# Interface mutations in a minibinder against an HK97 gp10 family phage protein

The starting design is a 66-residue minibinder that lays two helices and a strand against an HK97 gp10 family phage protein from a Candidatus Bathyarchaeota archaeon. All structures and outcomes here are computed predictions, not measurements.

Target sequence: MAEEEAQREMSISVEIKWEGLEALQKYLADTIPEALEKAALEALDSSTREGVEYAKAVVPVDTGALRRSIRQEPTPRRERGGYEAGISAGGGGFINPRTGREVDYAAYVEYGTSRAPAQPYLTPALIHAAVELPHLFLSSLGRWIEVE

Starting binder: MSKETIEELLEFLEEFSEENIKEIEERDEKYKNSGDFDDEDDDGNYIAKIIINPLDKLLMKIIIKL

The binder's strand, Y46 to I52, pairs backbone to backbone with target Y83 to A89. Its first helix rests on a largely nonpolar target stretch from L126 to L138, and its second covers target I32, L36, A40 and F137. Each round mutates the binder and compares the result with the running best.

## 1. L13H and P54V

Binder L13 packs on target P134, F137 and L138, while P54 grazes target G81. With L13H and P54V, predicted affinity is sharply down. No reliable pose emerges, and the start is retained. Polar histidine probably suits the nonpolar patch poorly, though valine may contribute.

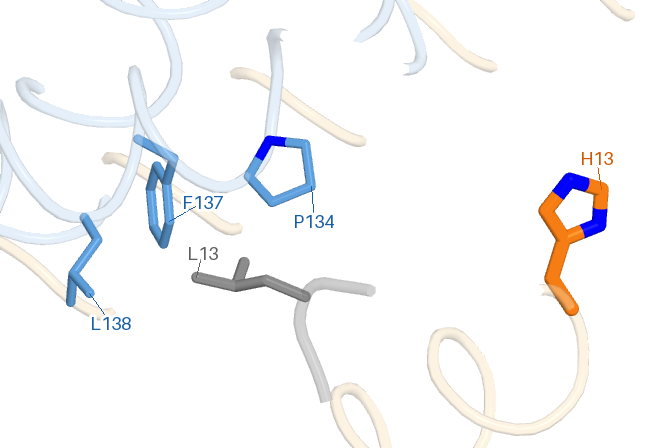
L13H beside target P134, F137 and L138, with the old side chain gray, the new one orange and target residues blue. Throughout, dashed lines are the polar contacts of just the one model drawn; the text goes by what most predictions agree on, which may be fewer bonds.

## 2. F37L and K49E

Binder F37 packs on target Y108 and Y111, and K49 forms a salt bridge with target E84. If the binder takes on F37L and K49E, its engagement will likely be impaired, so both are dropped. The pose becomes uncertain. Leucine offers the tyrosines less surface, and glutamate may repel E84.

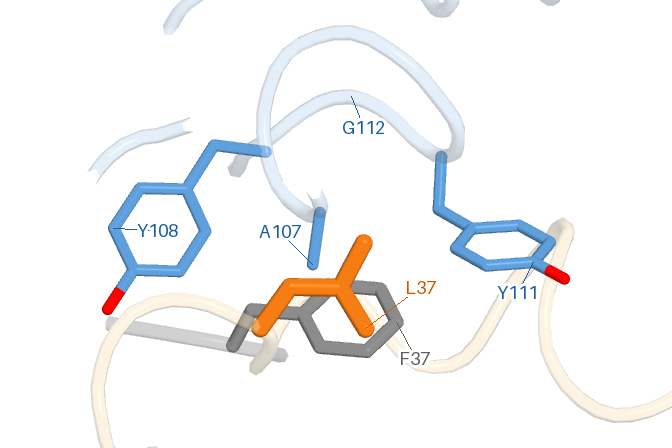
F37L with target A107, Y108, Y111 and G112.

## 3. A48E, K49T and I51T

Binder A48 pairs with target I87 and packs on L122 and L126, while K49 and I51 touch target E84. Should A48E, K49T and I51T be made, recognition is predicted to deteriorate, and the start stands. The binder docks differently, with none of the new residues in stable contact. Placing a charge against leucines is one plausible cause.

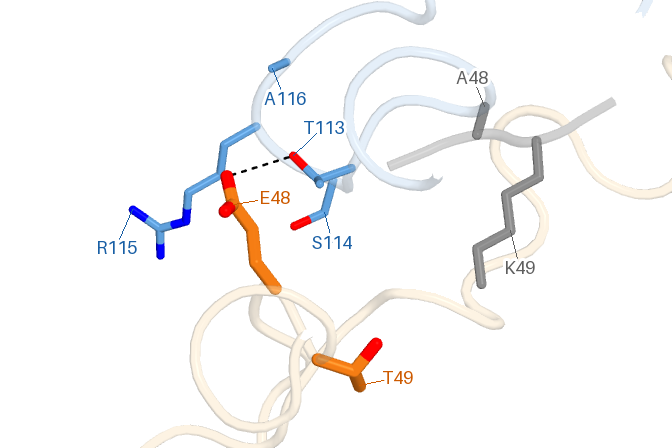
A48E and K49T near target T113 to A116, with the old binder overlaid on the new pose.

## 4. G44F

Binder G44 lies in a loop that brushes target A89 to G91 and V103 to A106. Engineered into the running best, G44F loosens predicted binding and is discarded. No dependable pose is found, perhaps because this spot needs glycine's small size or backbone freedom.

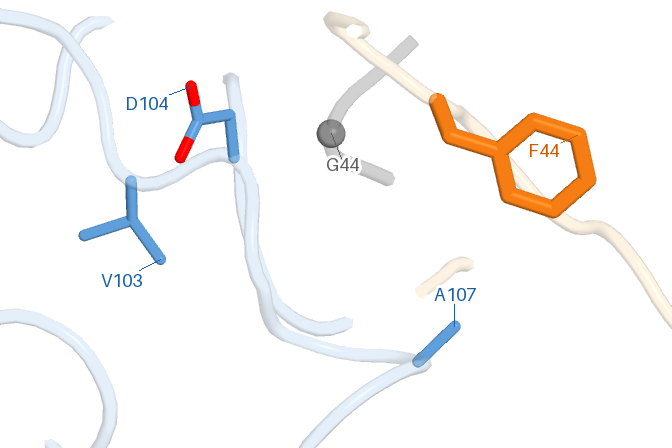
G44F with target V103, D104 and A107.

## 5. I21M and K49L

Binder I21 lightly touches target A130 and V131, and K49 pairs with target E84. For I21M with K49L, computed affinity falls steeply, and neither is kept. The binder's placement is unresolved. Leucine cannot form the salt bridge, but methionine's share of the loss is unknown.

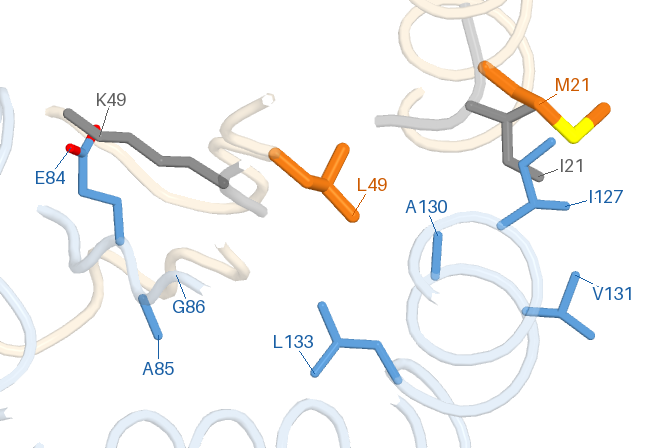
K49L and I21M with target E84 to G86, I127, A130 and V131.

## 6. D28Y

Binder D28 packs on target Y111, close to the like charge of target E110. With D28Y, engagement will likely be enhanced, and this variant becomes the running best. Y28 packs on target E110, Y111, P120 and T123. The gain plausibly comes from relieving repulsion and adding a broad ring surface, and it survives the loss of binder D38's hydrogen bond to target S114.

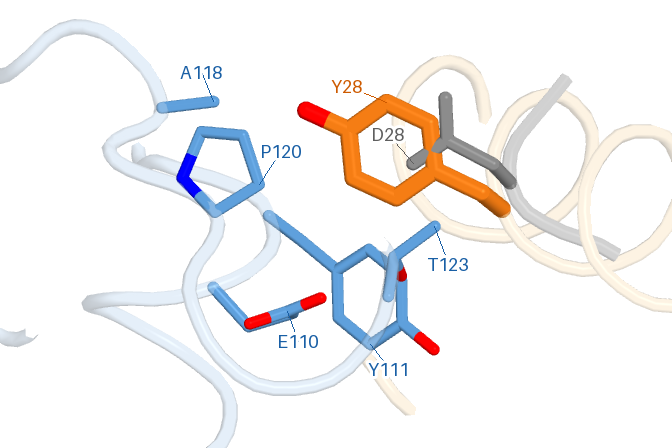
D28Y with target E110, Y111, P120 and T123.

## 7. Y46W and I47N

In the model of the running best, binder Y46 and I47 only skim target I87 to A89. Should Y46W and I47N be made, recognition is expected to deteriorate greatly, so the running best stays. The pose shifts: W46 packs on target A107, N47 has no lasting contact, and binder G44 loses its backbone bonds to target A106 and A107. Tryptophan's bulk or asparagine's weak strand preference could be responsible.

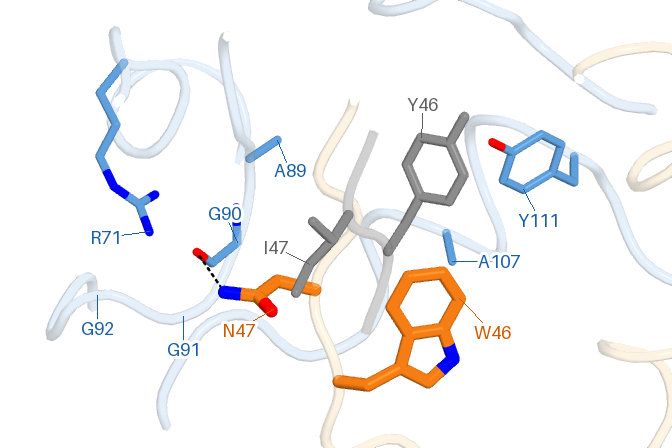
I47N and Y46W near target A89, A107 and Y111, with the old binder overlaid on the new pose.

## 8. I47A, A48I and I52F

Binder I47 and A48 make only glancing contact around target I87, as does I52 at target Y83 and L133. Together, I47A, A48I and I52F tighten predicted binding, and all are carried forward. A47 packs on target E73 and S88. I48 bonds to the target's I87 backbone and packs on L122 and L126. F52 bonds to the target's Y83 backbone and sits among A40, L44, L133 and F137. Larger nonpolar side chains probably seat the strand more fully, although no single mutation can be credited.

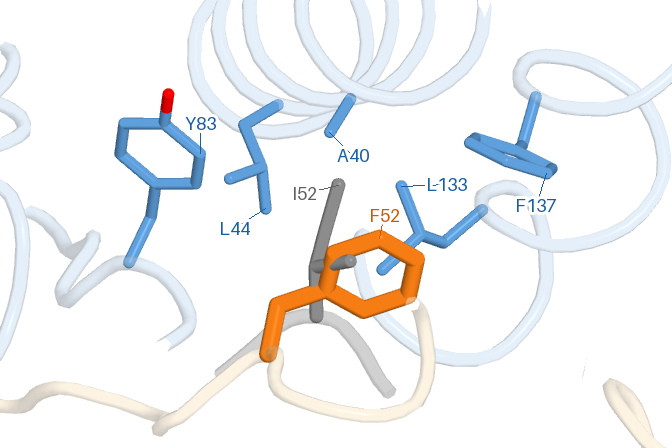
I52F with target A40, L44, Y83, L133 and F137.

## 9. L58I and I64L

Binder L58 packs on target L36 and F137, while I64 has no stable contact. With L58I and I64L, predicted affinity is up, and both join the running best. I58 keeps the same partners, L64 stays off the target, and binder I62 loses its packing on target I32. These contacts do not explain the gain.

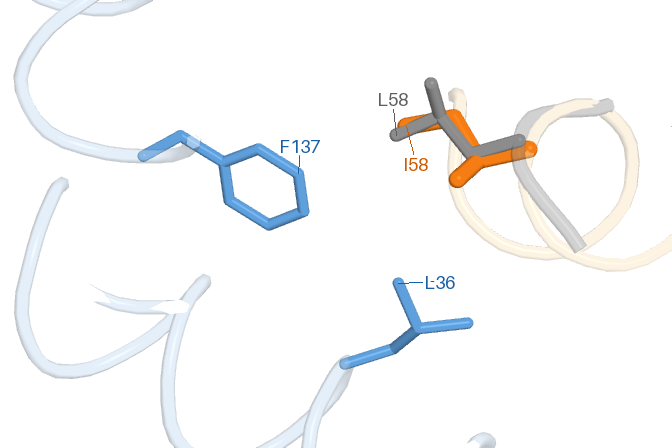
L58I with target L36 and F137.

## 10. I51K and P54I

Binder I51 packs on target R78, and P54 makes no persistent contact. If the binder takes on I51K and P54I, engagement will likely be preserved; the running best is unchanged. K51 merely brushes target E79, Y83 and E84, while I54 and L55 bond to the backbone of target G81. These bonds may offset lost contacts, including binder N45's hydrogen bond to target R71.

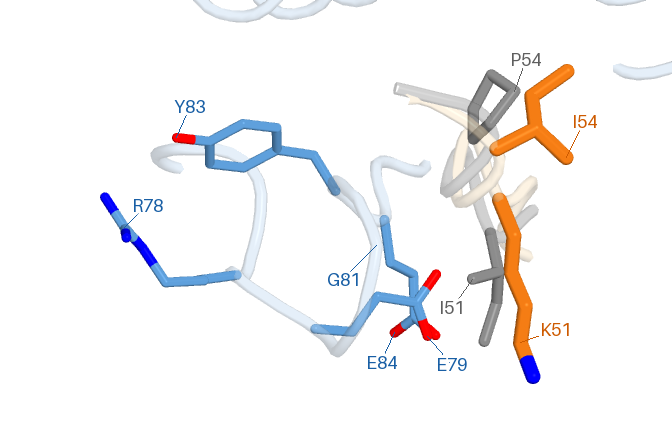
I51K and P54I with target R78, E79, G81, Y83 and E84.

## 11. N45G

Binder N45 hydrogen-bonds to target R71. Should N45G be made, recognition is predicted to continue essentially unaltered, and the mutation is not adopted. G45 just grazes target A89 to G91, suggesting that the hydrogen bond adds little.

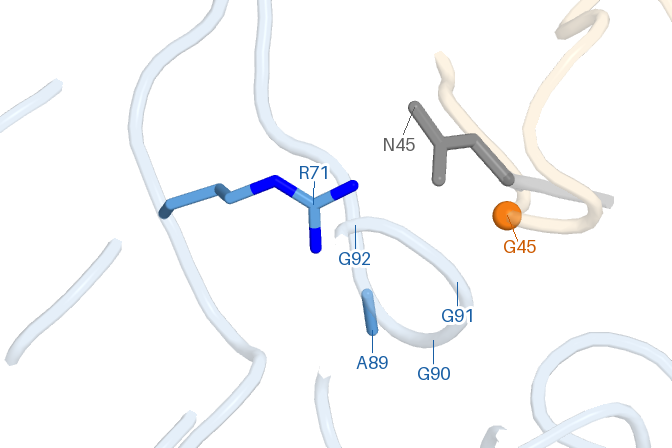
N45G with target R71 and A89 to G92.

## 12. K49M and L66A

Binder K49 forms its salt bridge with target E84 and packs on A85 and G86, while L66 packs on target L28. Introducing K49M and L66A greatly loosens predicted binding, and both are dropped. M49 packs on target P74 and E84 but has no charge, and A66 loses hold of the target. Either loss could matter.

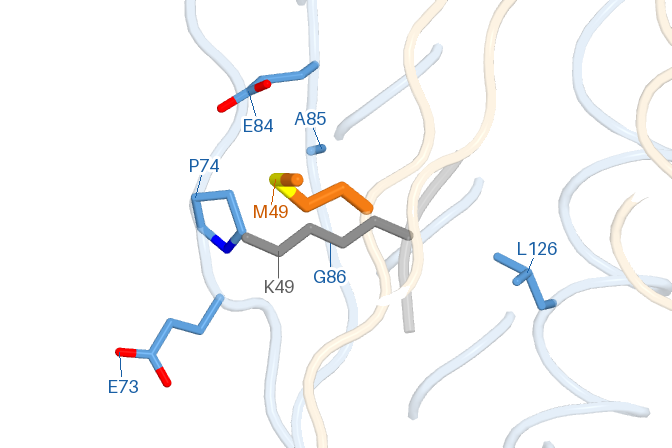
K49M with target P74 and E84 to G86.

## 13. N45G and P54I

Binder N45 bonds to target R71, and P54 lacks a regular partner. For N45G with P54I, computed affinity is far down, so the running best holds. The pose shifts, and G45 barely reaches target D104. I54 enters the target pocket at A40, L44 and L133 that F52 had occupied, and binder I48 replaces Y46 opposite target A89. The strand appears to slip by two residues.

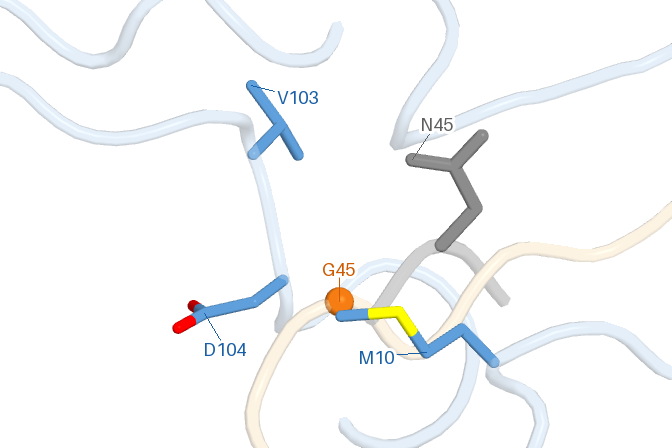
N45G near target M10, V103 and D104, with the old binder overlaid on the new pose.

## 14. Y28F and K49H

Binder Y28 packs on target Y111, P120 and T123, and K49 pairs with target E84. With Y28F and K49H, engagement will likely be severely impaired, and neither is kept. In a different pose, F28 lies on target T123, L126 and I127, and H49 finds no stable partner. Losing the hydroxyl, the dependable positive charge or both may unseat the binder.

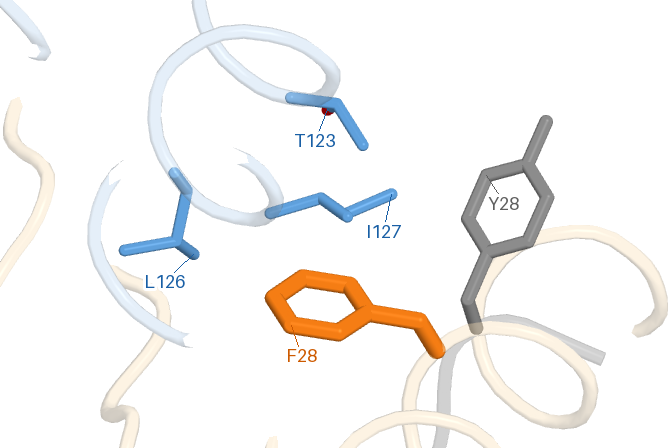
Y28F near target T123, L126 and I127, with the old binder overlaid on the new pose.

## 15. I51K and I62M

Binder I51 packs on target R78, and I62 grazes target I32. Should I51K and I62M be made, predicted recognition deteriorates sharply, and the running best remains. K51 only skims target Y83 and E84. M62 packs on target I32, but binder I63 loses target L28 and L55 loses target E37. Methionine may disturb the helix's seating, although I51K, tolerated in round 10, is never tested alone.

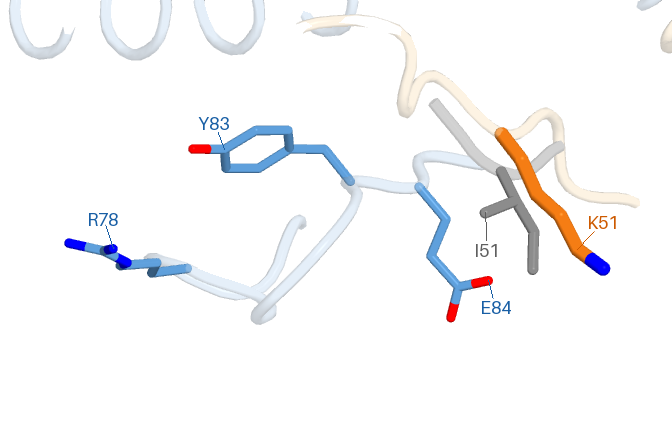
I51K with target R78, Y83 and E84.

## 16. I63V

Binder I63 packs on target L28. Engineered into the running best, I63V preserves predicted binding and is not carried forward. Valine still reaches target L28, so isoleucine's extra carbon seems dispensable.

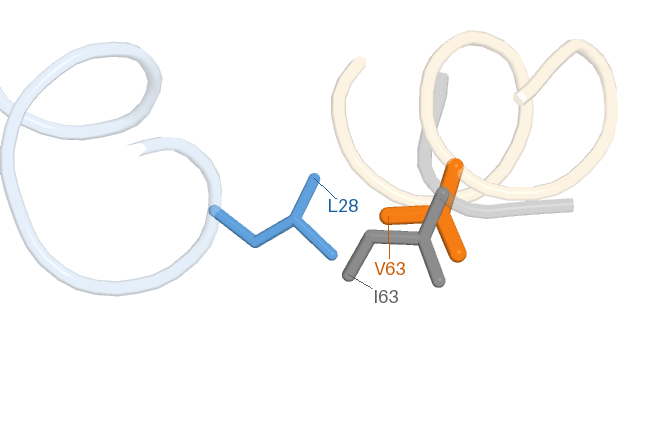
I63V with target L28.

## 17. P54I

Binder P54, at the start of the second helix, has no consistent target contact. With P54I alone, predicted affinity is far down, and proline stays. As in round 13, the strand slips: I54 takes the target pocket at A40, L44, L133 and F137, and binder Y46 loses its bonds to target A89 and Y111. Proline, which lacks a backbone NH, may discourage this alternative pairing. The slip is not inevitable, since round 10 avoids it with I51K present.

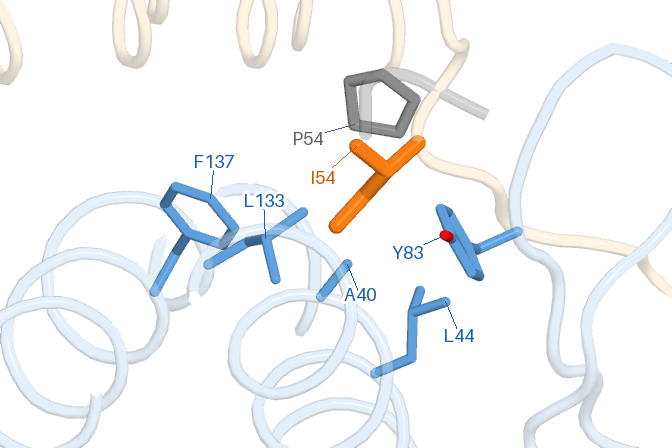
P54I near target A40, L44, Y83, L133 and F137, with the old binder overlaid on the new pose.

## 18. E14Q and F37G

Binder E14 packs on target P134, and F37 on target A107, Y108 and Y111. If the binder takes on E14Q and F37G, engagement will likely be impaired, so both are dropped. Q14 still touches target P134, whereas G37 makes no lasting contact. The missing ring is the likelier cause, though it is not isolated.

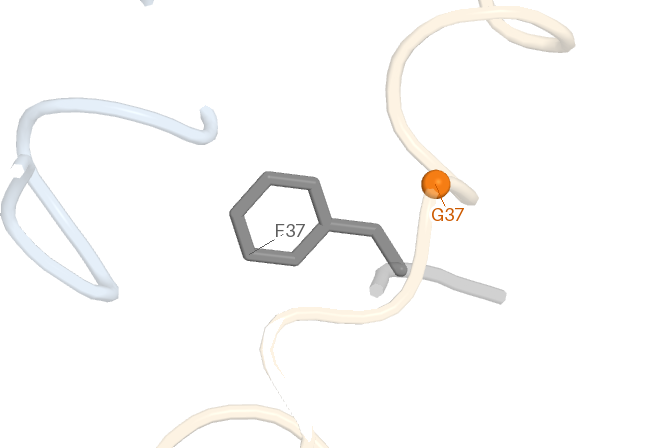
F37G with the old binder overlaid on the new pose and no target residue close enough to draw.

## What the target favors

The best design overall comes from round 9 and carries D28Y, I47A, A48I, I52F, L58I and I64L. Its interface is modelled with confidence, and its predicted binding is far better than the start's.

Final binder: MSKETIEELLEFLEEFSEENIKEIEERYEKYKNSGDFDDEDDDGNYAIKIIFNPLDKILMKIILKL

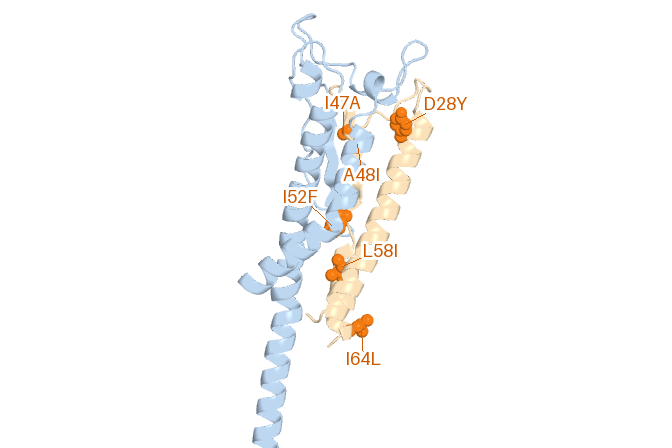
The final complex, with the target pale blue, the binder pale orange and side chains that differ from the start as orange spheres.

The predictions favor a binder strand paired in register with target Y83 to A89. In the best design, Y46 hydrogen-bonds to target Y111, I48 covers target L122 and L126, and F52 fills the pocket at target A40, L44, L133 and F137. Lysine at binder position 49 complements target E84. Every variant replacing it fares worse, though each carries other mutations too.

Around the strand, the models favor aromatic side chains at binder positions 28 and 37, against target Y111. Aliphatic side chains suit binder positions 10 and 13, over target P134 and L138, and positions 55, 58 and 59, around target L36. Binder N45 and I63 each tolerate a smaller residue.

The predictions argue against an acid at binder position 28, a bulky ring at G44 and isoleucine alone in place of P54. Less conclusively, they disfavor polar groups at binder positions 13 and 48. They also show that a residue with little target contact can matter, apparently by helping its neighbors stay in place.